# A nanobody against a response regulator

Our target is a response regulator, or possibly one domain of it. The site has two parts: an exposed helix near the start of the chain, and a neighbouring loop that runs into a helix near the end.

Target sequence: MTHAQNHTILLAEDDRSAREVTALVLEAEGYHVITTSNGTRALNILLQDATIGLLVSDIHMPGGIDGIELAQRVQMNRQIRIMLISADPRGSFAYFPENVTFLSKPYDRRALLGAVGGLLHGALM

Starting nanobody: QLQLVESGGGLVQAGGSMRLSCAASGFTLDYYVGWHRQAPGKQRELVAKIIGDSTSYDDSVKGRFTISRDNTKNTVYLQMNSLKVEDTAVYYCAALPYRSDPFEGYWGQGTQVTVSS

Modelled complex:
């Protein structure tokens, strides 16, 4: 059994250091990772690349749409698994989209990989 | 101080070969090492990785590139054969020193590979 089954993840993270290390951690687990620093660009990539099976995004991303708006727009256009990440508590958002996994900062490698694995490999049963 | 240093890049004609080196100081290359590349105007992409003794390659380089580890020199290599103009890029090595620690990863500054026709 392969570690990752060739799943492709889009990682939307505006902090370069976090983006780069997170991508390495996911790649070490066998996932194919596409990265972006901007919510508007993330949306464009998702609309053009049907092979992406999971969006992992910060909620707070400057210079474009935020992660909640990104999730809403993506869900209007395709079926995809979505994880949103924030240091703010989930309950602090006036709106949070349905069928989206929330991961609180700070998190460790185990929490990240457990959540990603649950979203992608839980369907494997 | 903790760092990765790439070396071995330069100019090479299509069909030629080149070997890149990634040497670590301040930590050991025991777990994950990946070679990435970024061509002008393109996203950085993983082309080869080694985890312990297990290697993996992007389809675009499979059969032409070989990643290997020399633990005695704390160095990972990328042997690139049958080079194509499309392989032109800045090549970066990246490493995760540990399986279970907090997010600790290191990137080199990159080495230019230019393949001329």
């Amino acid at each position: 059994m392969t570690h990752a089954q060739n799943h492709t993840i889009l990682l939307a993270e505006d902090d370069r250091s976090a983006r780069e290390v997170t991508a390495l951690v996911l790649e070490a687990e066998g996932y194919h990772v596409i990265t972006t620093s901007n919510g508007t660009r993330a949306l464009n990539i998702l609309l053009q690349d049907a092979t992406i099976g999971l969006l992992v995004s910060d909620i707070h991303m400057p210079g474009g749409i935020d992660g909640i708006e990104l999730a809403q727009r993506v869900q209007m256009n395709r079926q995809i698994r979505i994880m949103l990440i924030s240091a703010d508590p989930r309950g602090s958002f006036a709106y949070f989209p349905e069928n989206v996994t929330f991961l609180s900062k700070p998190y460790d490698r185990r929490a990240l990989l457990g959540a990603v694995g649950g979203l992608l490999h839980g369907a494997l049963m | 101080q903790l760092q990765l240093v790439e070396s071995g890049g330069g100019l090479v004609q299509a069909g030629g070969s080149m070997r890149l080196s990634c040497a670590a100081s301040g930590f050991t290359l025991d777990y994950y090492v990946g070679w990435h590349r970024q061509a002008p105007g393109k996203q950085r992409e993983l082309v080869a990785k080694i985890i312990g003794d297990s290697t993996s390659y992007d389809d675009s380089v499979k059969g032409r590139f070989t990643i290997s580890r020399d633990n005695t020199k704390n160095t990972v290599y990328l042997q690139m054969n049958s080079l194509k103009v499309e392989d032109t890029a800045v090549y970066y090595c990246a490493a995760l020193p540990y399986r279970s620690d907090p997010f600790e990863g290191y990137w080199g500054q990159g080495t230019q590979v230019t393949v001329s026709s």

We number each chain sequentially, without an antibody numbering scheme. Every structure here, and every gain, loss or tie, is computed rather than measured. Each trial mutates the best design so far, the incumbent, and is compared with it.

## CDR3 and the target's loop

Trial 1 is S100N, in CDR3, where the binder's serine only grazes target Arg109. Predicted binding is essentially unchanged, and we keep the starting design. The asparagine finds no lasting partner, which may be why.

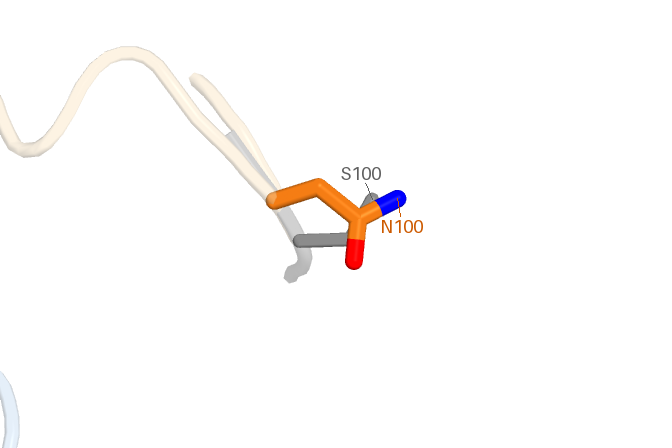
S100N in close-up, with the old side chain gray and the new one orange; target residues, blue when drawn, are out of range here. The close-ups each come from a single predicted structure, whose polar contacts are dashed; the text counts only contacts that most of the models share.

Trial 2 pairs S100N with F103Y. While Ser100 just brushes the target, CDR3's Phe103 lies against target Val21, Val25, Tyr107, Arg109 and Leu112. The pair ranks about level with the incumbent, which stays.

Asn100 now hydrogen-bonds to target Asp108 and the backbone of Arg109 and Arg110, and Tyr103 meets target Ala18 and bonds to Tyr107. But binder His36 and Lys49 lose their bonds to target Glu27, so gains at the loop may be cancelled at the helix.

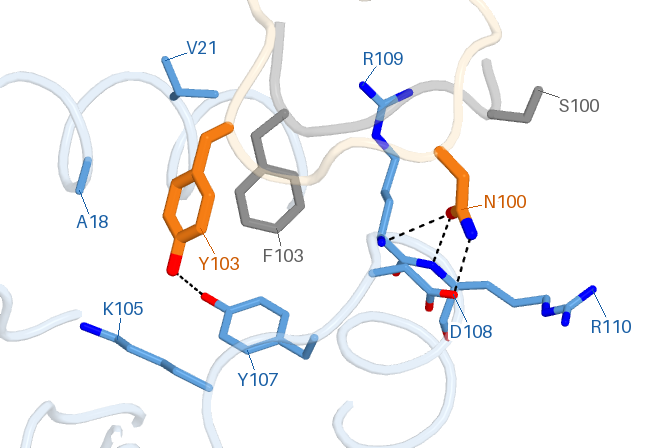
S100N and F103Y, with target residues including Ala18, Tyr107, Asp108 and Arg109.

Trial 3 combines R99T with S100N. Binder Arg99 bonds through its backbone to target Arg109, the residue Ser100 skims. Predicted binding is greatly improved, and both mutations enter the incumbent.

Thr99 keeps that backbone bond. Asn100 bonds to target Asp108 and the backbone of Arg109 and Arg110, and the backbones of binder Pro97 and Asp101 also engage Arg109. Binder Phe103 now rests on target Ala18 and Tyr107. Since S100N alone makes no difference, R99T matters, by itself or with its partner. Perhaps removing a positive charge near two target arginines lets CDR3 settle.

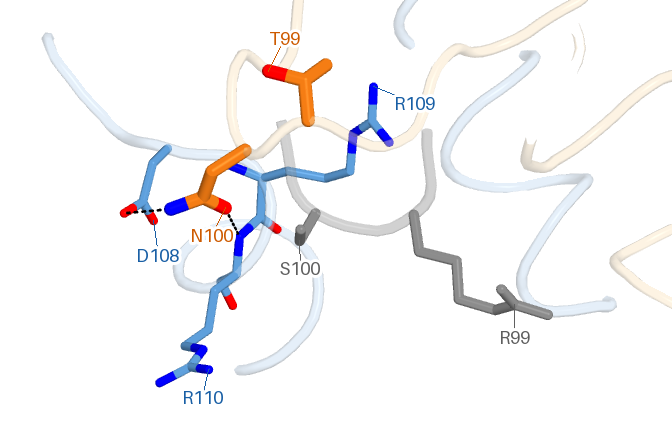
R99T and S100N beside target Asp108, Arg109 and Arg110.

## The face of the helix

Trial 4, Y106L, replaces a CDR3 tyrosine in marginal contact with target Leu24. Predicted affinity decreases sharply, and the incumbent stands. No reliable pose emerges. So slight a contact cannot explain this, though the ring might support CDR3's own shape.

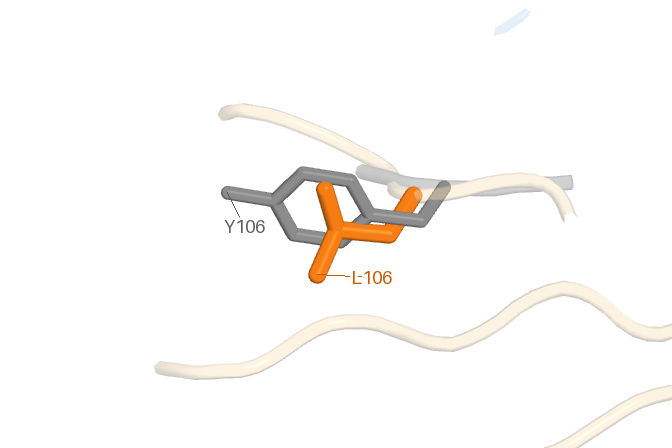
Y106L, with no target residue near enough to draw.

Trial 5 makes I51N and F103L. Ile51, in CDR2, sits against target Ala28, and Phe103 against target Ala18 and Tyr107. The variant ranks lower and is dropped. Asn51 hardly reaches Ala28, while Leu103 keeps Ala18 but loses Tyr107. Either loss of nonpolar packing could be responsible.

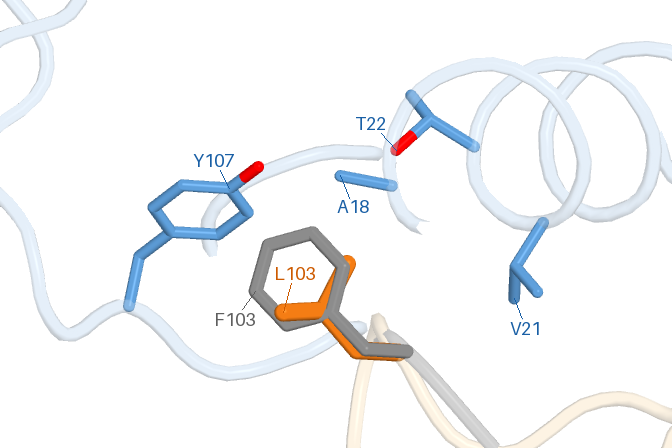
F103L among target Ala18, Val21, Thr22 and Tyr107.

In trial 6, A94L enlarges the alanine at the base of CDR3, which touches target Leu24. This is predicted to weaken binding severely, so alanine stays. The nanobody can no longer be placed with confidence; there may simply be too little room for leucine.

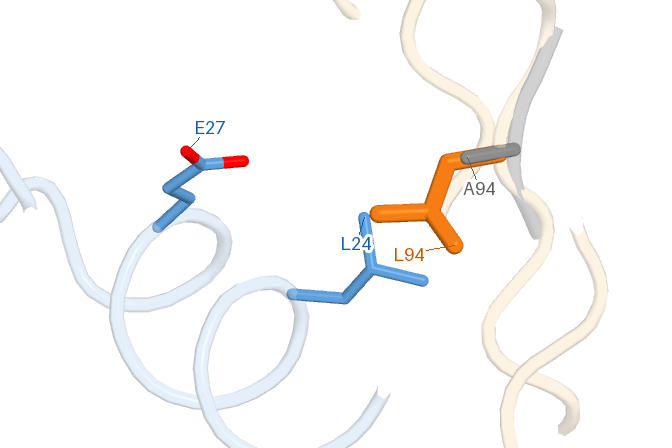
A94L laid onto the earlier design's pose, with target Leu24 and Glu27.

## The tip of CDR3

Trial 7 brings D30T and P102R. Asp30, in CDR1, has no stable target contact, whereas CDR3's Pro102 nestles against target Tyr107, Asp108 and Arg109. Predicted binding is reduced, and neither mutation is kept.

Thr30 also lacks a partner, and Arg102 only grazes target Arg109. Binder Pro97 loses its bond to Arg109, and the backbone pairing passes from Asn100 to Asp101, whose charge now sits near the like charge of target Asp108. We might suspect the loss of proline's rigidity, but this pair does not isolate it.

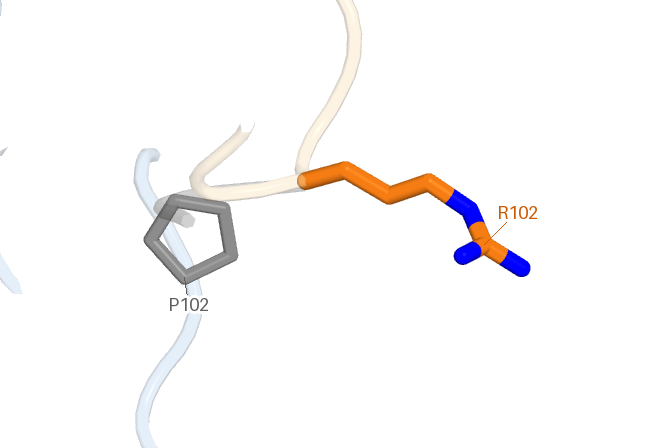
P102R, with the old binder laid onto the new pose and no target residue in range.

Trial 8 is N100I, at the binder asparagine that bonds to target Asp108 and the backbone of Arg109 and Arg110. The mutation is expected to reduce affinity, and we leave it behind. Isoleucine still touches Asp108 and pairs backbones with Arg109, but its side chain cannot hydrogen-bond, and binder Thr99 loses its bond too. Those missing polar links are the likely cost.

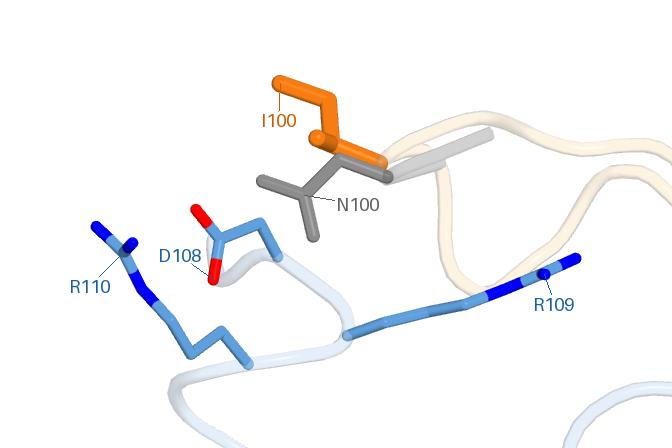
N100I beside target Asp108, Arg109 and Arg110.

Trial 9, N100D, puts a charge on that same site facing target Asp108 through Arg110. Predicted affinity holds about steady, so Asn100 remains. Aspartate keeps the backbone pairing with Arg109 and forms a salt bridge with Arg110, which plausibly repays the hydrogen bonds it gives up.

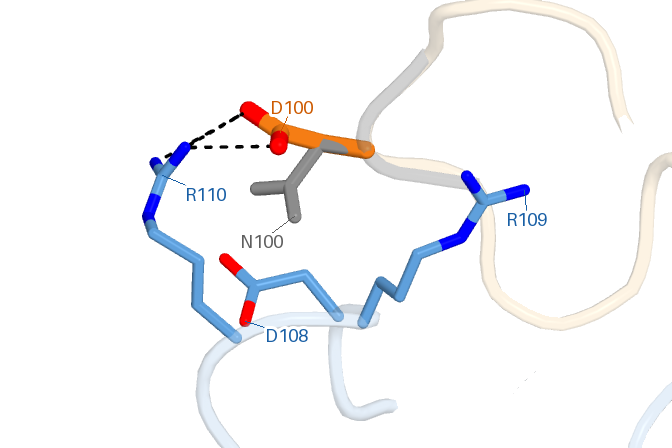
N100D beside target Asp108, Arg109 and Arg110.

## CDR1 at the helix, CDR3 at the loop

Trial 10, Y32F, removes the hydroxyl from a CDR1 tyrosine resting on target Ala28. Predicted affinity increases, and Phe32 joins Thr99 and Asn100 in the incumbent. The ring now covers target Leu24 as well as Ala28, and framework Leu46 regains contact with target Glu27. A plain aromatic ring probably suits this nonpolar patch better.

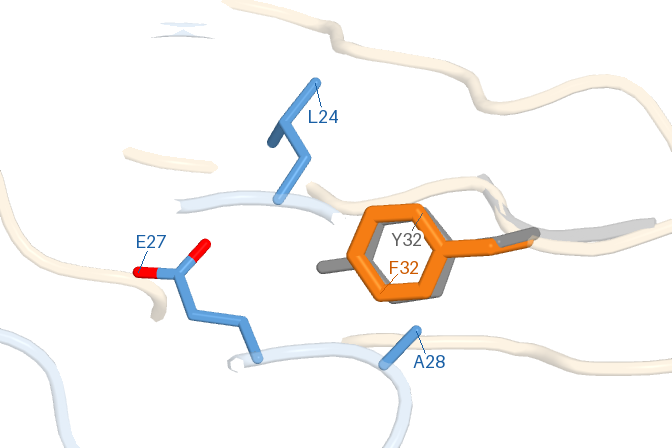
Y32F with target Leu24, Glu27 and Ala28.

Trial 11 combines N100D and P102G, altering both the asparagine's bonds to target Asp108 through Arg110 and the proline's packing on target Tyr107 through Arg109. It ranks lower, and the incumbent stays.

Gly102 makes a backbone bond to target Arg109, but Asp100 has no persistent contact and binder Asp101 loses its bond. Because N100D alone is neutral in the previous incumbent, suspicion falls on glycine loosening CDR3.

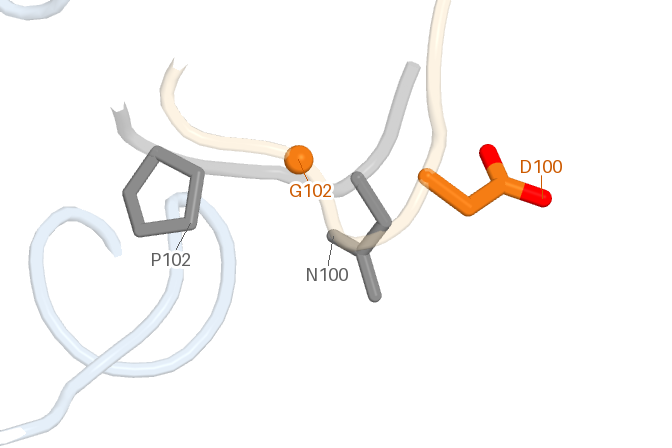
N100D and P102G, with the old binder laid onto the new pose and no target residue in range.

Trial 12, E104R, reverses the charge of a CDR3 residue whose backbone bonds to target Arg109. Predicted binding is about the same, and we retain glutamate. Arginine makes the same backbone bond, suggesting that the side chain matters little.

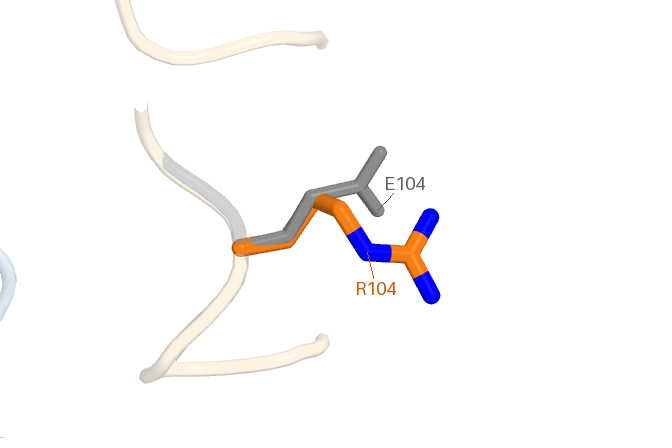
E104R, with no target residue near enough to draw.

## The CDRs along the helix

Trial 13, A94P, returns to the binder alanine touching target Leu24. The variant ranks far lower and is discarded. It has no dependable pose; proline may crowd this spot or distort the backbone leading into CDR3.

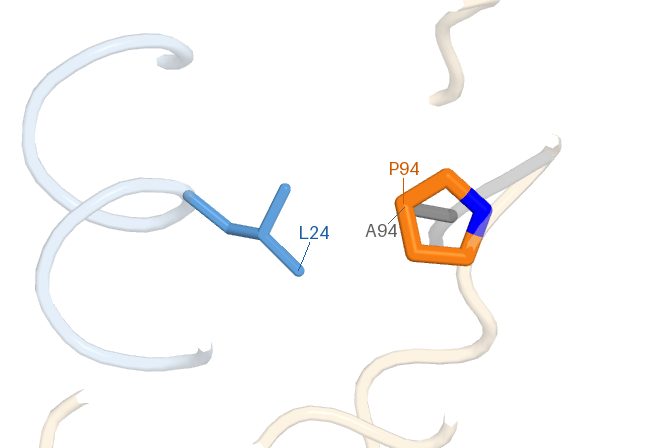
A94P laid onto the earlier design's pose, with target Leu24.

Trial 14 makes A94F, facing target Leu24, and F103Y, facing target Ala18 and Tyr107. Predicted binding is greatly reduced, leaving the incumbent in place. We have no trustworthy contacts to read. Bulk at binder position 94 is the likelier culprit given the other mutations there, though the tyrosine may contribute.

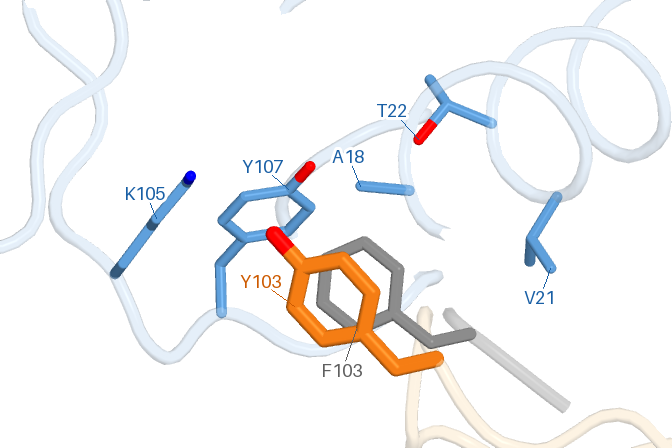
F103Y with target Ala18, Val21, Thr22, Lys105 and Tyr107.

Trial 15 couples F32Y with P97W. Binder Phe32 covers target Leu24 and Ala28, and the backbone of CDR3's Pro97 bonds to target Arg109. The pair is expected to reduce affinity sharply and is not kept. Its pose is uncertain. Restoring tyrosine undoes an earlier gain, but earlier designs dock with it, so tryptophan may also be disrupting CDR3.

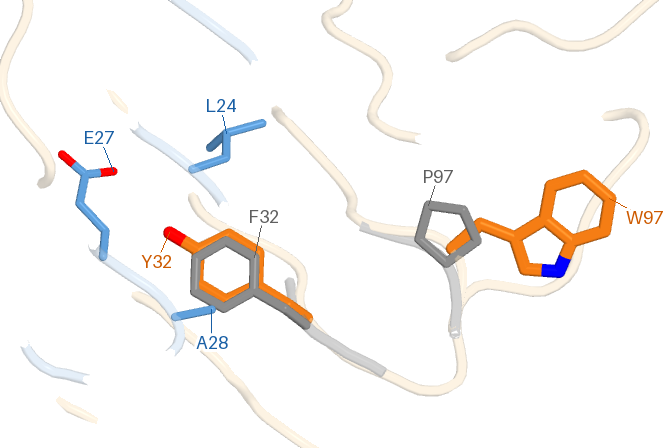
F32Y and P97W, with target Leu24, Glu27 and Ala28.

Trial 16 introduces Y31E and F103G. Tyr31, in CDR1, lightly brushes target Ala28, Glu29 and Arg109, while Phe103 leans on target Ala18 and Tyr107. Predicted affinity decreases steeply, so neither goes forward. No convincing complex forms. Glycine removes the ring's packing, and glutamate might repel target Glu29, but we cannot separate the two.

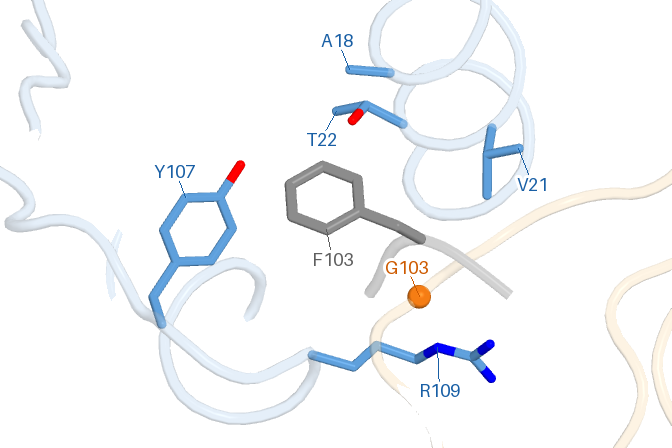
F103G laid onto the earlier design's pose, with target Ala18, Val21, Thr22, Tyr107 and Arg109.

Trial 17, K49Q, changes the CDR2 lysine that bonds to the backbone of target Glu27. This is predicted to weaken binding greatly, and lysine stays. Without a reliable pose, we can only infer that its reach and positive charge suit this acidic end of the helix.

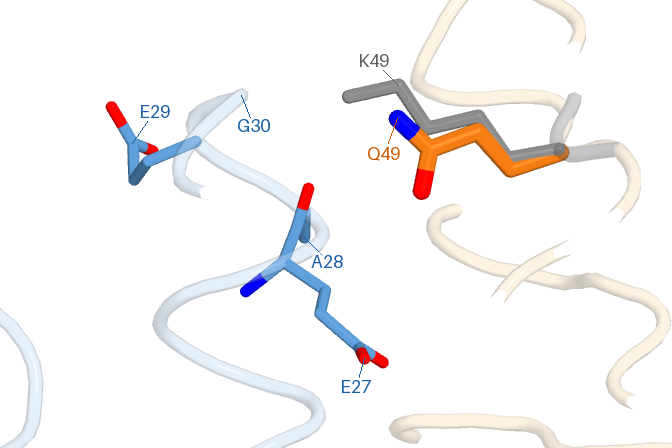
K49Q laid onto the earlier design's pose, with target Glu27, Ala28, Glu29 and Gly30.

## The whole interface

The best design overall comes from trial 10 and carries Y32F, R99T and S100N. It ranks far higher than the start, and its interface is predicted with moderate confidence.

Final nanobody: QLQLVESGGGLVQAGGSMRLSCAASGFTLDYFVGWHRQAPGKQRELVAKIIGDSTSYDDSVKGRFTISRDNTKNTVYLQMNSLKVEDTAVYYCAALPYTNDPFEGYWGQGTQVTVSS

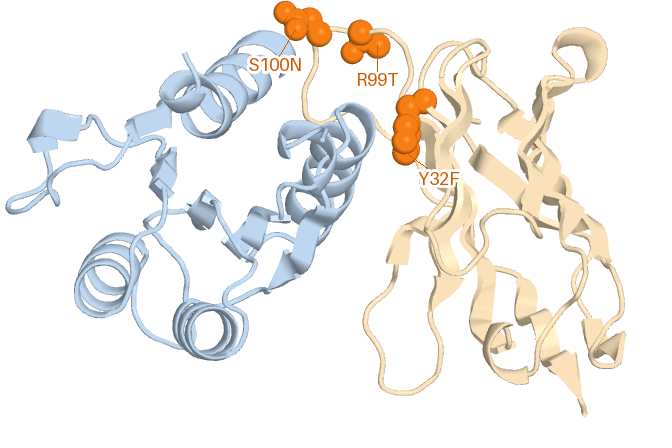
The final complex, with the target pale blue, the binder pale orange and side chains that differ from the start as orange spheres.

So what does this target want? Along the helix, the predictions favor nonpolar cover for target Leu24, Val25 and Ala28, supplied by binder Phe32, Ile51, Leu96, Trp107 and a small Ala94. Polar contacts border that patch: binder Lys49 and His36 bond to target Glu27, and binder Arg44 pairs with target Glu20. Of those three, only the lysine is tested.

At the loop, they favor a CDR3 that offers its backbone to target Arg109. That means threonine over arginine at binder position 99, a polar asparagine or aspartate at 100, and probably prolines at 97 and 102 and an aromatic ring at 103. Position 104 tolerates a charge reversal.

They argue against larger residues or proline at binder position 94, isoleucine at 100 and glutamine at 49. They also favor keeping binder Tyr106, a reminder that a residue with almost no target contact can still matter.